# Redesigning a minibinder against YhcF, substitution by substitution

Our target is YhcF, a DNA-binding transcriptional regulator of the GntR family from Micrococcales, and our binder is an 84-residue minibinder.

Target sequence: MILSVTPEGGSPARQIHDQISGLITTGRLGRGERLPSVRQLAADLAVAPGTVAKAYRSLEADGLLVTRVGSGTRVSDEAAPVSSAVAQAARHLATAARDEGLSLEDALRVLRSTW

Starting binder sequence: MRKIYFVRLRFPDDGTEVPAYIVLDGNKASIVILNSDGPNSREPKSASATATDKSVTVTLDGRSVEISKEELDSPNYDFDLKNQ

The predicted pose of the binder on its target:
């Protein structure tokens, strides 16, 4: 899973929030795993530190991250990823869509239509 | 533009895993290790990444894997390190 900020994707903080939430929900970031510091991730994404801080606070408010002074930010032990069957099905859809050159938006439209 | 790829790198000798992310900006790459406290985790003493126009090579404690940019864009995030 890729993490990136684009001009077309809406506010940078919202993009970071949604993408990290997806990593946690699919189990790619597991319970108790460390996230990078706000400063490190901001440097690596080339965004302002305040942008990353806002996203992390929003993920904390959702119960997905826990931050402790001196020990950093981690995925909450209360995070509940989807089942491996659902995560695997999502990987299969993503692979097929990418193989056909579909955008994420196209793949989401396909999923919505079959729901 | 810069892209971050969350990966999990597995050592061949004992099957221990290292969560990390690769920062990719054109042909410049670096890797950031995400420490884990689990019993299957390993904290490498050295880590580096290099890139070409087609691939990224990650090296942890003298073991490497070459990952094509096409593979990085795929949903797969588990990669096995190989002996040098």
């Amino acid at each position: 899973m890729i993490l990136s900020v684009t001009p077309e994707g809406g506010s940078p903080a919202r993009q970071i929030h949604d993408q990290i939430s997806g990593l946690i929900t699919t189990g790619r970031l597991g319970r108790g795993e460390r996230l990078p510091s706000v400063r490190q991730l901001a440097a690596d994404l080339a965004v302002a530190p305040g942008t990353v801080a806002k996203a992390y606070r929003s993920l904390e408010a959702d119960g997905l991250l826990v931050t402790r002074v001196g020990s950093g930010t981690r995925v909450s032990d209360e995070a509940a990823p989807v089942s491996s069957a659902v995560a695997q099905a999502a990987r299969h859809l993503a692979t097929a869509a990418r193989d056909e050159g579909l955008s994420l938006e196209d793949a989401l439209r396909v999923l919505r239509s079959t729901w | 533009m810069r892209k971050i790829y969350f990966v999990r790198l597995r050592f061949p000798d004992d099957g221990t895993e290292v969560p990390a992310y690769i920062v990719l900006d054109g042909n410049k790459a670096s890797i950031v290790i995400l420490n884990s406290d689990g019993p299957n985790s390993r904290e490498p003493k050295s880590a580096s990444a290099t890139a070409t126009d087609k691939s990224v090579t990650v090296t942890l404690d003298g073991r490497s894997v070459e990952i094509s940019k096409e593979e990085l864009d795929s949903p797969n995030y588990d990669f096995d390190l190989k002996n040098q």

The structures here are computer models, and every binding outcome is an estimate computed from those predicted interfaces; nothing has been measured.

## 1. Ile4 to Ala and Tyr21 to Arg

The first mutant changes two binder strand residues at once: Ile4 becomes Ala and Tyr21 becomes Arg. It is predicted to bind far worse than the starting design, which remains our reference.

In the reference, Ile4 pairs backbone to backbone with target Leu3 and rests its side chain against target Leu3, Asp44 and Leu45. Tyr21 sits against target Pro36 and Asp44, and also hydrogen-bonds to Asp44. With both substitutions, the model finds no arrangement it trusts. Ala offers much less greasy surface than Ile, and Arg has no aromatic ring, so either loss could plausibly matter. The pair cannot tell us which does.

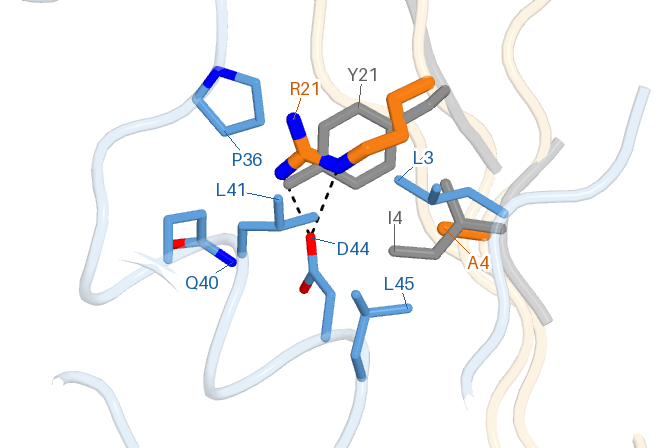
Ile4 to Ala and Tyr21 to Arg in close-up, old side chains gray and new ones orange, with target residues Leu3, Pro36, Gln40, Leu41, Asp44 and Leu45 in blue. In every panel, a dashed line is a polar contact in that particular model; the description keeps to bonds found in a majority of the models.

## 2. Val32 to Leu

Now a single substitution on binder strand 3, Val32 to Leu. The predicted binding is about the same, and the reference does not change.

Val32 only grazes target Gln40 and Asp44. Leu32 is just as marginal, brushing Pro36 and Gln40 instead. One greasy side chain replaces another without gaining a firm contact, which probably explains why so little happens.

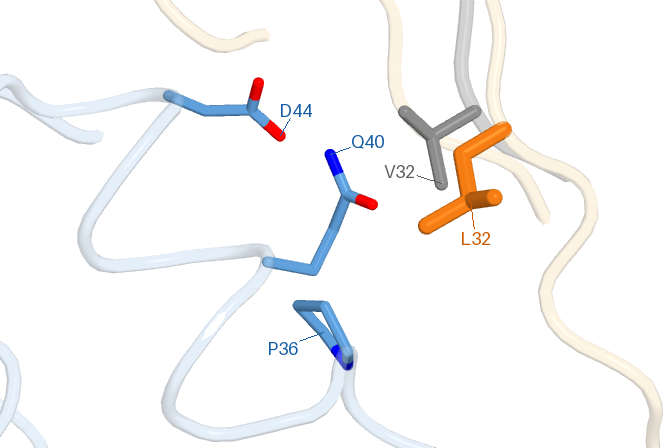
Val32 to Leu, shown with target residues Pro36, Gln40 and Asp44.

## 3. Pro75 to Leu

Next comes a binder loop, where Pro75 is replaced by Leu. This mutant is expected neither to help nor to hurt noticeably, so we keep the reference.

Pro75 lies against target Arg91, and Leu75 does the same. Both side chains are nonpolar, and neither can offer Arg91 a charge partner. The likely reading is that the exchange leaves the chemistry at this spot much as it was.

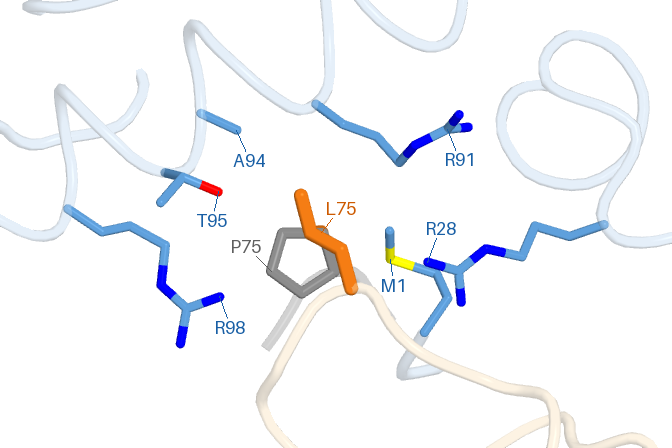
Pro75 to Leu, shown with target residues Met1, Arg28, Arg91, Ala94, Thr95 and Arg98.

## 4. Ile4 to Val

We return to strand 1 of the binder with a milder substitution, Ile4 to Val. Predicted binding is essentially level with the reference, which stays in place.

Val4 keeps the backbone pairing with target Leu3 and still touches Leu3, Asp44 and Leu45. Nearby, binder Phe6 and Tyr77 each pick up a contact with target Met1. Val is only slightly smaller than Ile and just as nonpolar, so it probably fills the same role here.

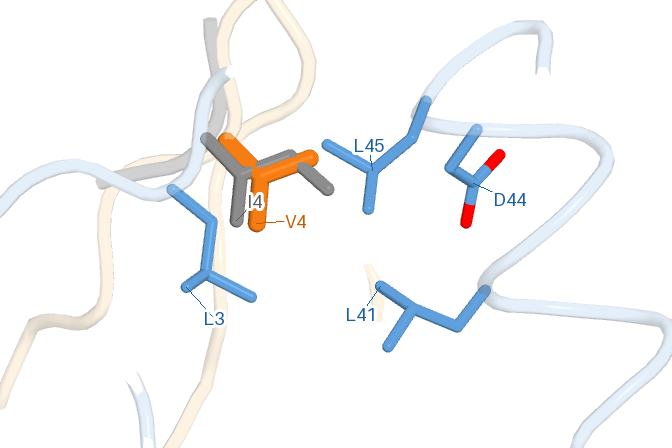
Ile4 to Val, shown with target residues Leu3, Leu41, Asp44 and Leu45.

## 5. Pro19 to Leu

On binder strand 2, Pro19 becomes Leu. Again the prediction hardly moves, and the reference is retained.

Pro19 merely skims target Glu33, whereas Leu19 lies properly against it. So we gain a contact without a predicted benefit. A plausible reason is that a greasy side chain has little to offer an acidic one: it can touch Glu33 but cannot answer its charge.

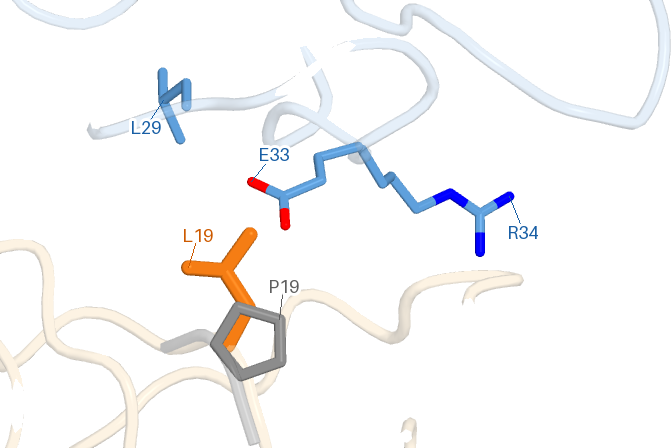
Pro19 to Leu, shown with target residues Leu29, Glu33 and Arg34.

## 6. Val23 to Ile and Val32 to Ile

This mutant lengthens two binder valines together, Val23 to Ile on strand 2 and Val32 to Ile on strand 3. It is predicted to bind worse, and we go back to the reference.

The contacts do not tell us why. Residue 23 rests on target Asp44 before and after, residue 32 still grazes Gln40 and Asp44, and binder Arg2 even gains a contact with Asp44. Val32 to Leu made little difference earlier, but that is a different side chain, and neither Ile has been tried alone. The cause stays open.

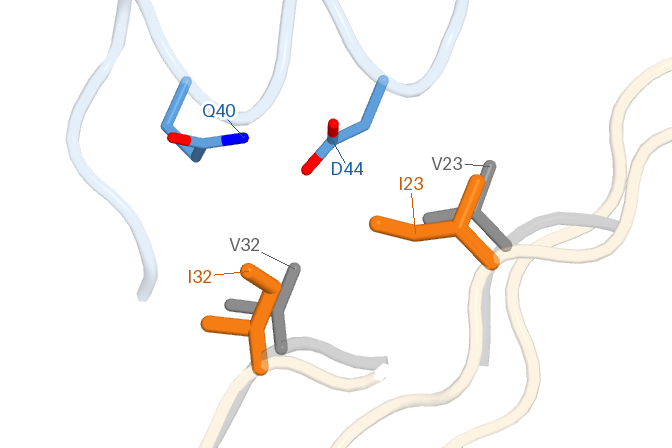
Val23 to Ile and Val32 to Ile, shown with target residues Gln40 and Asp44.

## 7. Pro19 to His

Back at binder position 19, the substitution is now Pro19 to His. This mutant is predicted to bind better than the reference and takes its place, so His19 is carried forward.

Like Leu19, His19 lies against target Glu33. Unlike Leu, it is polar and can carry a positive charge, which may suit an acidic neighbor better. Elsewhere, binder Val32 now rests on target Gln40, and the backbone of binder Asn35 hydrogen-bonds to target Arg34. There is a cost too: binder Arg8 loses its salt bridge with Glu33 and its hydrogen bond to the backbone of target Arg28.

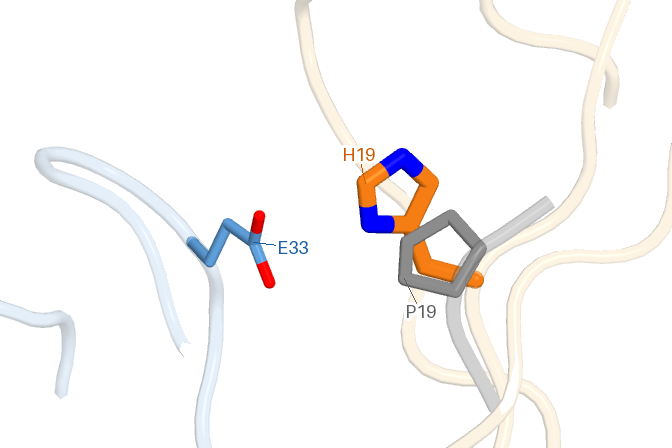
Pro19 to His, shown with target residue Glu33.

## 8. His19 to Asn and Tyr21 to Ser

Two neighbors on binder strand 2 change together: His19 to Asn and Tyr21 to Ser. The mutant is predicted to bind far worse, and the reference with His19 stands.

In that reference, His19 covers target Glu33, while Tyr21 touches Pro36 and Asp44 and hydrogen-bonds to Asp44. With the double substitution, the modelled complex loses its confident arrangement. Ser keeps a hydroxyl but has no ring, so the missing aromatic surface is a reasonable suspect. Asn19 may contribute as well, since the two were not separated.

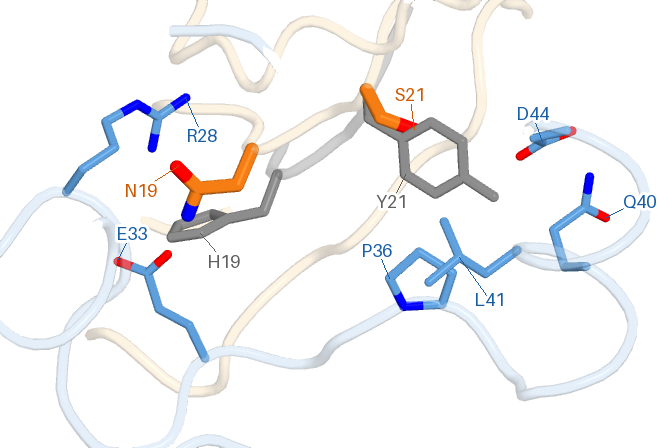
Tyr21 to Ser and His19 to Asn, shown with target residues Arg28, Glu33, Pro36, Gln40, Leu41 and Asp44.

## 9. Phe6 to Ile and His19 to Val

Here Phe6 on binder strand 1 becomes Ile, and His19 on strand 2 becomes Val. Overall the prediction is about even with the reference, which we keep.

The contacts, however, are reshuffled. Phe6 pairs through its backbone with target Met1 and touches Leu3, Leu23, Leu29 and Pro36; Ile6 keeps only Leu29. Val19 still rests on Glu33. The binder shifts on the target, its Met1 lets go of target Thr6, Tyr21 reaches Leu41, and Arg8 recovers its salt bridge with Glu33 and its bond to the Arg28 backbone. Those gains may offset the smaller hydrophobic side chain at position 6, but the pair cannot prove it.

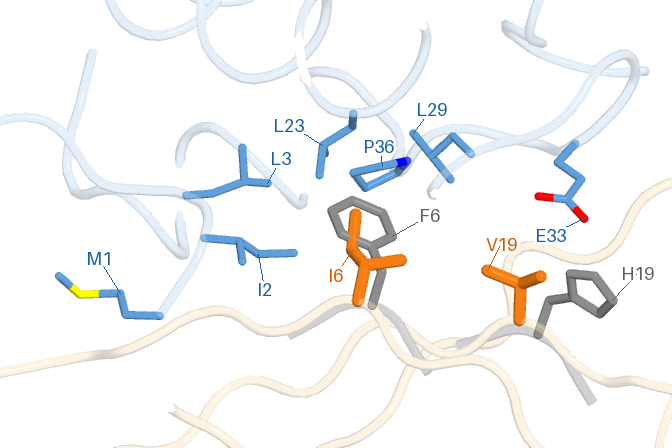
Phe6 to Ile and His19 to Val, shown with target residues Met1, Ile2, Leu3, Leu23, Leu29, Glu33 and Pro36.

## 10. Gly38 to Leu and Pro75 to Gly

Two binder loop positions change in this mutant: Gly38 to Leu and Pro75 to Gly. It is predicted to bind better, and both substitutions enter the new reference.

Gly38 has no steady contact with the target, while Leu38 rests on target Gly32 and Glu33. At position 75, Pro contacts Arg91 and its backbone hydrogen-bonds to Arg28; Gly75 only brushes Met1 and Arg28. Binder His19 also gains a hydrogen bond to Glu33. The added surface of Leu38 is a plausible source of the improvement, but Gly75 may share in it.

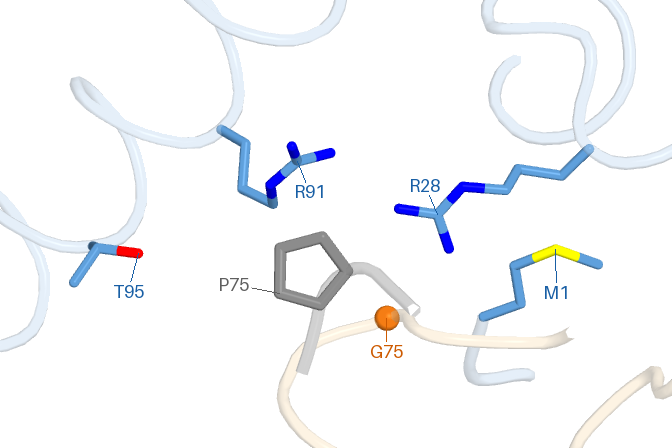
Pro75 to Gly, from the mutant that also carries Gly38 to Leu, shown with target residues Met1, Arg28, Arg91 and Thr95.

## 11. Tyr77 to Ser

Another binder loop residue, Tyr77, is replaced by Ser. The substitution is expected to help, and this mutant becomes the reference.

Tyr77 lies against target Arg28, and Ser77 scarcely reaches it. So a large side chain gives up its contact and the prediction still improves. Meanwhile, binder Arg8 regains its salt bridge with Glu33 and hydrogen-bonds to the backbone of target Gly27 and Arg28, while His19 loses its hydrogen bond to Glu33. Perhaps the opposite charges of Arg8 and Glu33 more than repay what the ring gave.

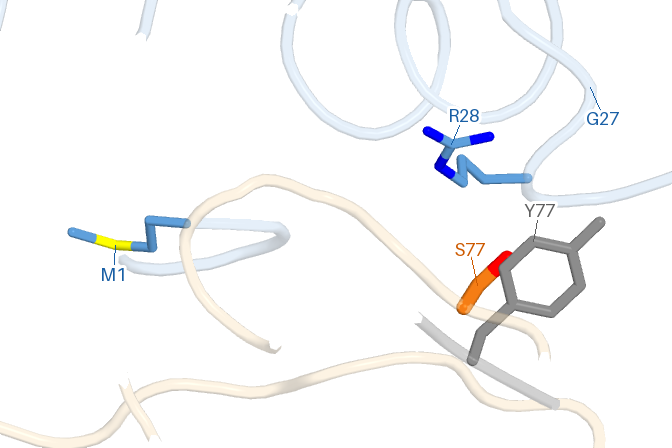
Tyr77 to Ser, shown with target residues Met1, Gly27 and Arg28.

## 12. Tyr21 to Phe

This substitution removes a single hydroxyl from the binder: Tyr21 to Phe. It is predicted to bind far worse, so Tyr21 stays in the reference.

Tyr21 touches target Pro36 and Asp44 and hydrogen-bonds to Asp44. Phe keeps the aromatic ring but cannot make that hydrogen bond, and the model no longer settles on a confident complex. Because nothing else changes, this result points to the hydroxyl itself. The likely lesson is that a ring alone is not enough beside Asp44.

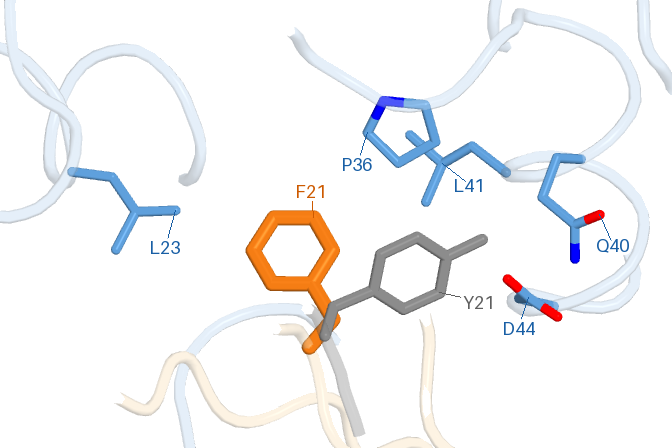
Tyr21 to Phe, shown with target residues Leu23, Pro36, Gln40, Leu41 and Asp44.

## 13. Tyr5 to Phe

The same chemical change is now made on binder strand 1, Tyr5 to Phe. This time predicted binding is about equal, and the reference is unchanged.

Both side chains rest on target Ile2. That neighbor is nonpolar, so the ring probably does the work and the hydroxyl adds little. Binder Glu17 does end up near target Glu33, a pairing of like charges, yet no clear penalty appears in the prediction.

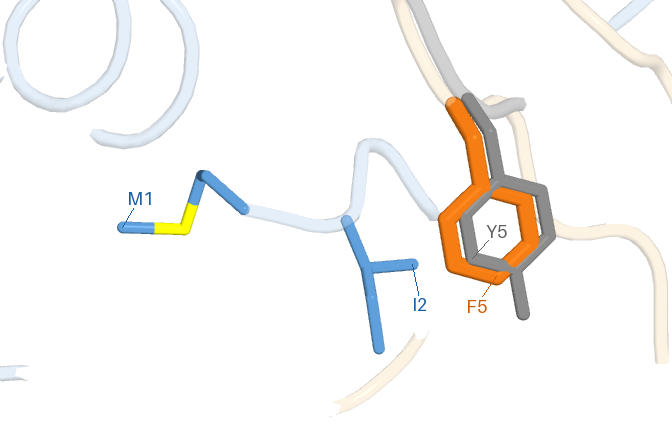
Tyr5 to Phe, shown with target residues Met1 and Ile2.

## 14. Arg2 to Glu and Ile4 to Val

This mutant reverses a charge near the start of the binder, Arg2 to Glu, and adds Ile4 to Val. It is predicted to bind far worse, and the reference holds.

The side chain of Arg2 hydrogen-bonds to the backbone of target Ala43 and Asp44. Glu2 instead brings a negative charge toward acidic Asp44, and confidence in the complex is lost. Val4 was nearly neutral alone in the starting design, so suspicion falls on Glu2, though that earlier test had a different background.

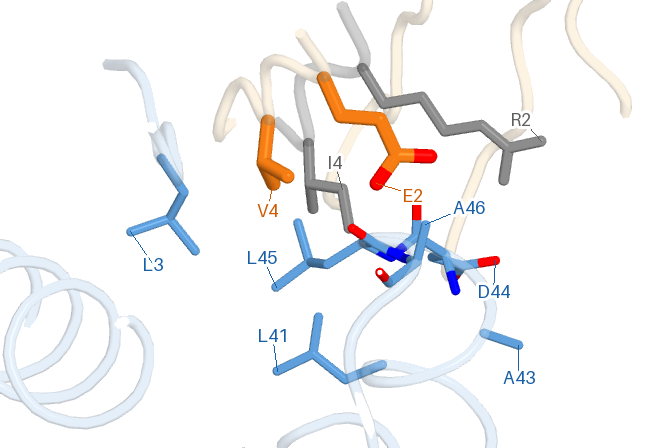
Ile4 to Val and Arg2 to Glu, shown with target residues Leu3, Leu41, Ala43, Asp44, Leu45 and Ala46.

## 15. Leu34 to Met and Ser36 to Gln

In a binder loop, Leu34 becomes Met and Ser36 becomes Gln. The pair is expected to hurt, and neither change is kept.

Met34 still rests on target Pro36, as Leu34 does. Gln36 keeps the side-chain hydrogen bond to the backbone of target Arg34 and adds contacts with Glu33 and Arg34, but the backbone hydrogen bond from position 36 to target Arg74 disappears. That lost bond may explain the decline, although the two substitutions remain untested separately.

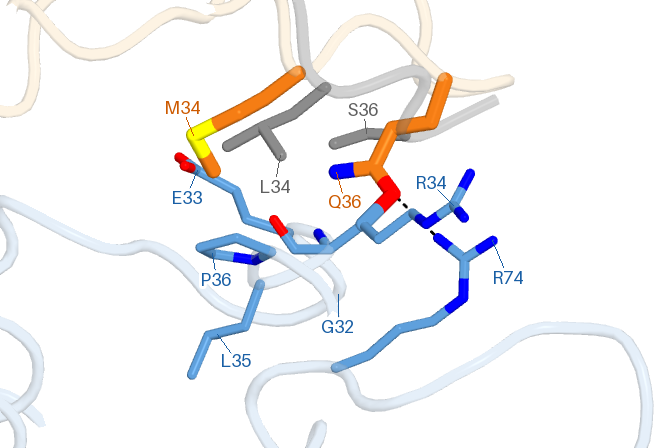
Ser36 to Gln and Leu34 to Met, shown with target residues Gly32, Glu33, Arg34, Leu35, Pro36 and Arg74.

## 16. Ile4 to Val and Tyr21 to Arg

The last mutant joins Ile4 to Val with Tyr21 to Arg on the binder strands. It is predicted to bind far worse, so the reference survives.

Once more the model offers no trustworthy complex. Arg21 has neither the ring nor the hydroxyl of Tyr21, which touches target Pro36 and Asp44 and hydrogen-bonds to Asp44. Since Val4 was tolerated alone in the starting design, Arg21 is the likelier problem, but the pair does not settle it.

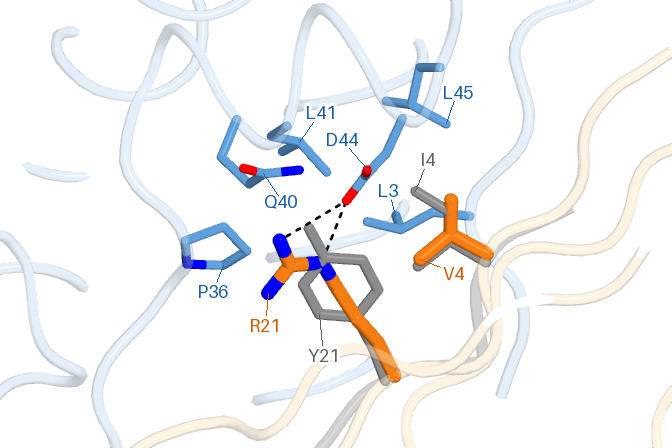
Ile4 to Val and Tyr21 to Arg, shown with target residues Leu3, Pro36, Gln40, Leu41, Asp44 and Leu45.

## The final design

The best design is the mutant from section 11. It carries His19, Leu38, Gly75 and Ser77, and is predicted to bind far better than the starting design.

Final binder sequence: MRKIYFVRLRFPDDGTEVHAYIVLDGNKASIVILNSDLPNSREPKSASATATDKSVTVTLDGRSVEISKEELDSGNSDFDLKNQ

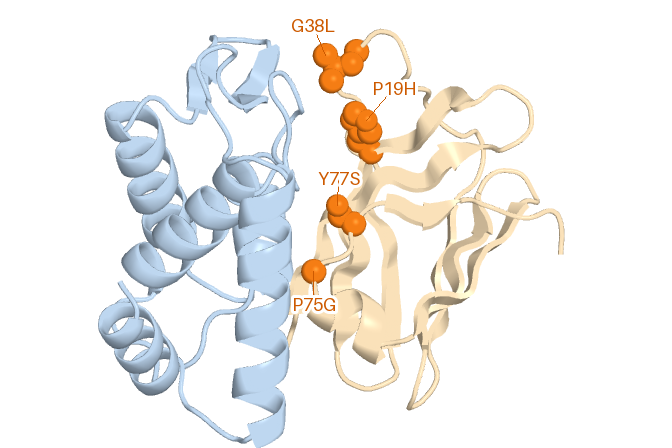
The whole final complex, with the target pale blue, the binder pale orange, and the side chains that differ from the start as orange spheres.

## What this target wants from a binder

The predictions favor keeping Tyr at binder position 21, facing target Pro36 and Asp44. Phe, tested alone, is predicted to do far worse, and so are the pairs containing Ser or Arg. Ring and hydroxyl both seem to be needed.

Beside target Leu3 and Leu45, position 4 favors a branched, greasy side chain. Ile works, and Val is tolerated alone; Ala appears only in a failing pair. Position 2 favors Arg, while Glu looks risky next to Asp44, with the doubt that it was tested only alongside Val4. Position 5 needs an aromatic ring against Ile2, and Tyr or Phe will serve.

Around target Glu33, the predictions favor Arg at position 8 and His at 19. His improves on Pro where Leu does not, yet Val19 with Ile6 comes out about even, so His is helpful rather than proven essential. Leu38 adds useful-looking contact here, though its gain is shared with Gly75. At position 77, small Ser is favored over bulky Tyr.

Finally, avoid assuming that more contact means better binding: Leu19 gains contact for no predicted benefit, and Ser77 gives some up and improves. Be wary, too, of enlarging Val23 and Val32 to Ile together, or of changing Leu34 and Ser36 together. Both pairs are predicted to hurt, and which member is responsible remains unknown.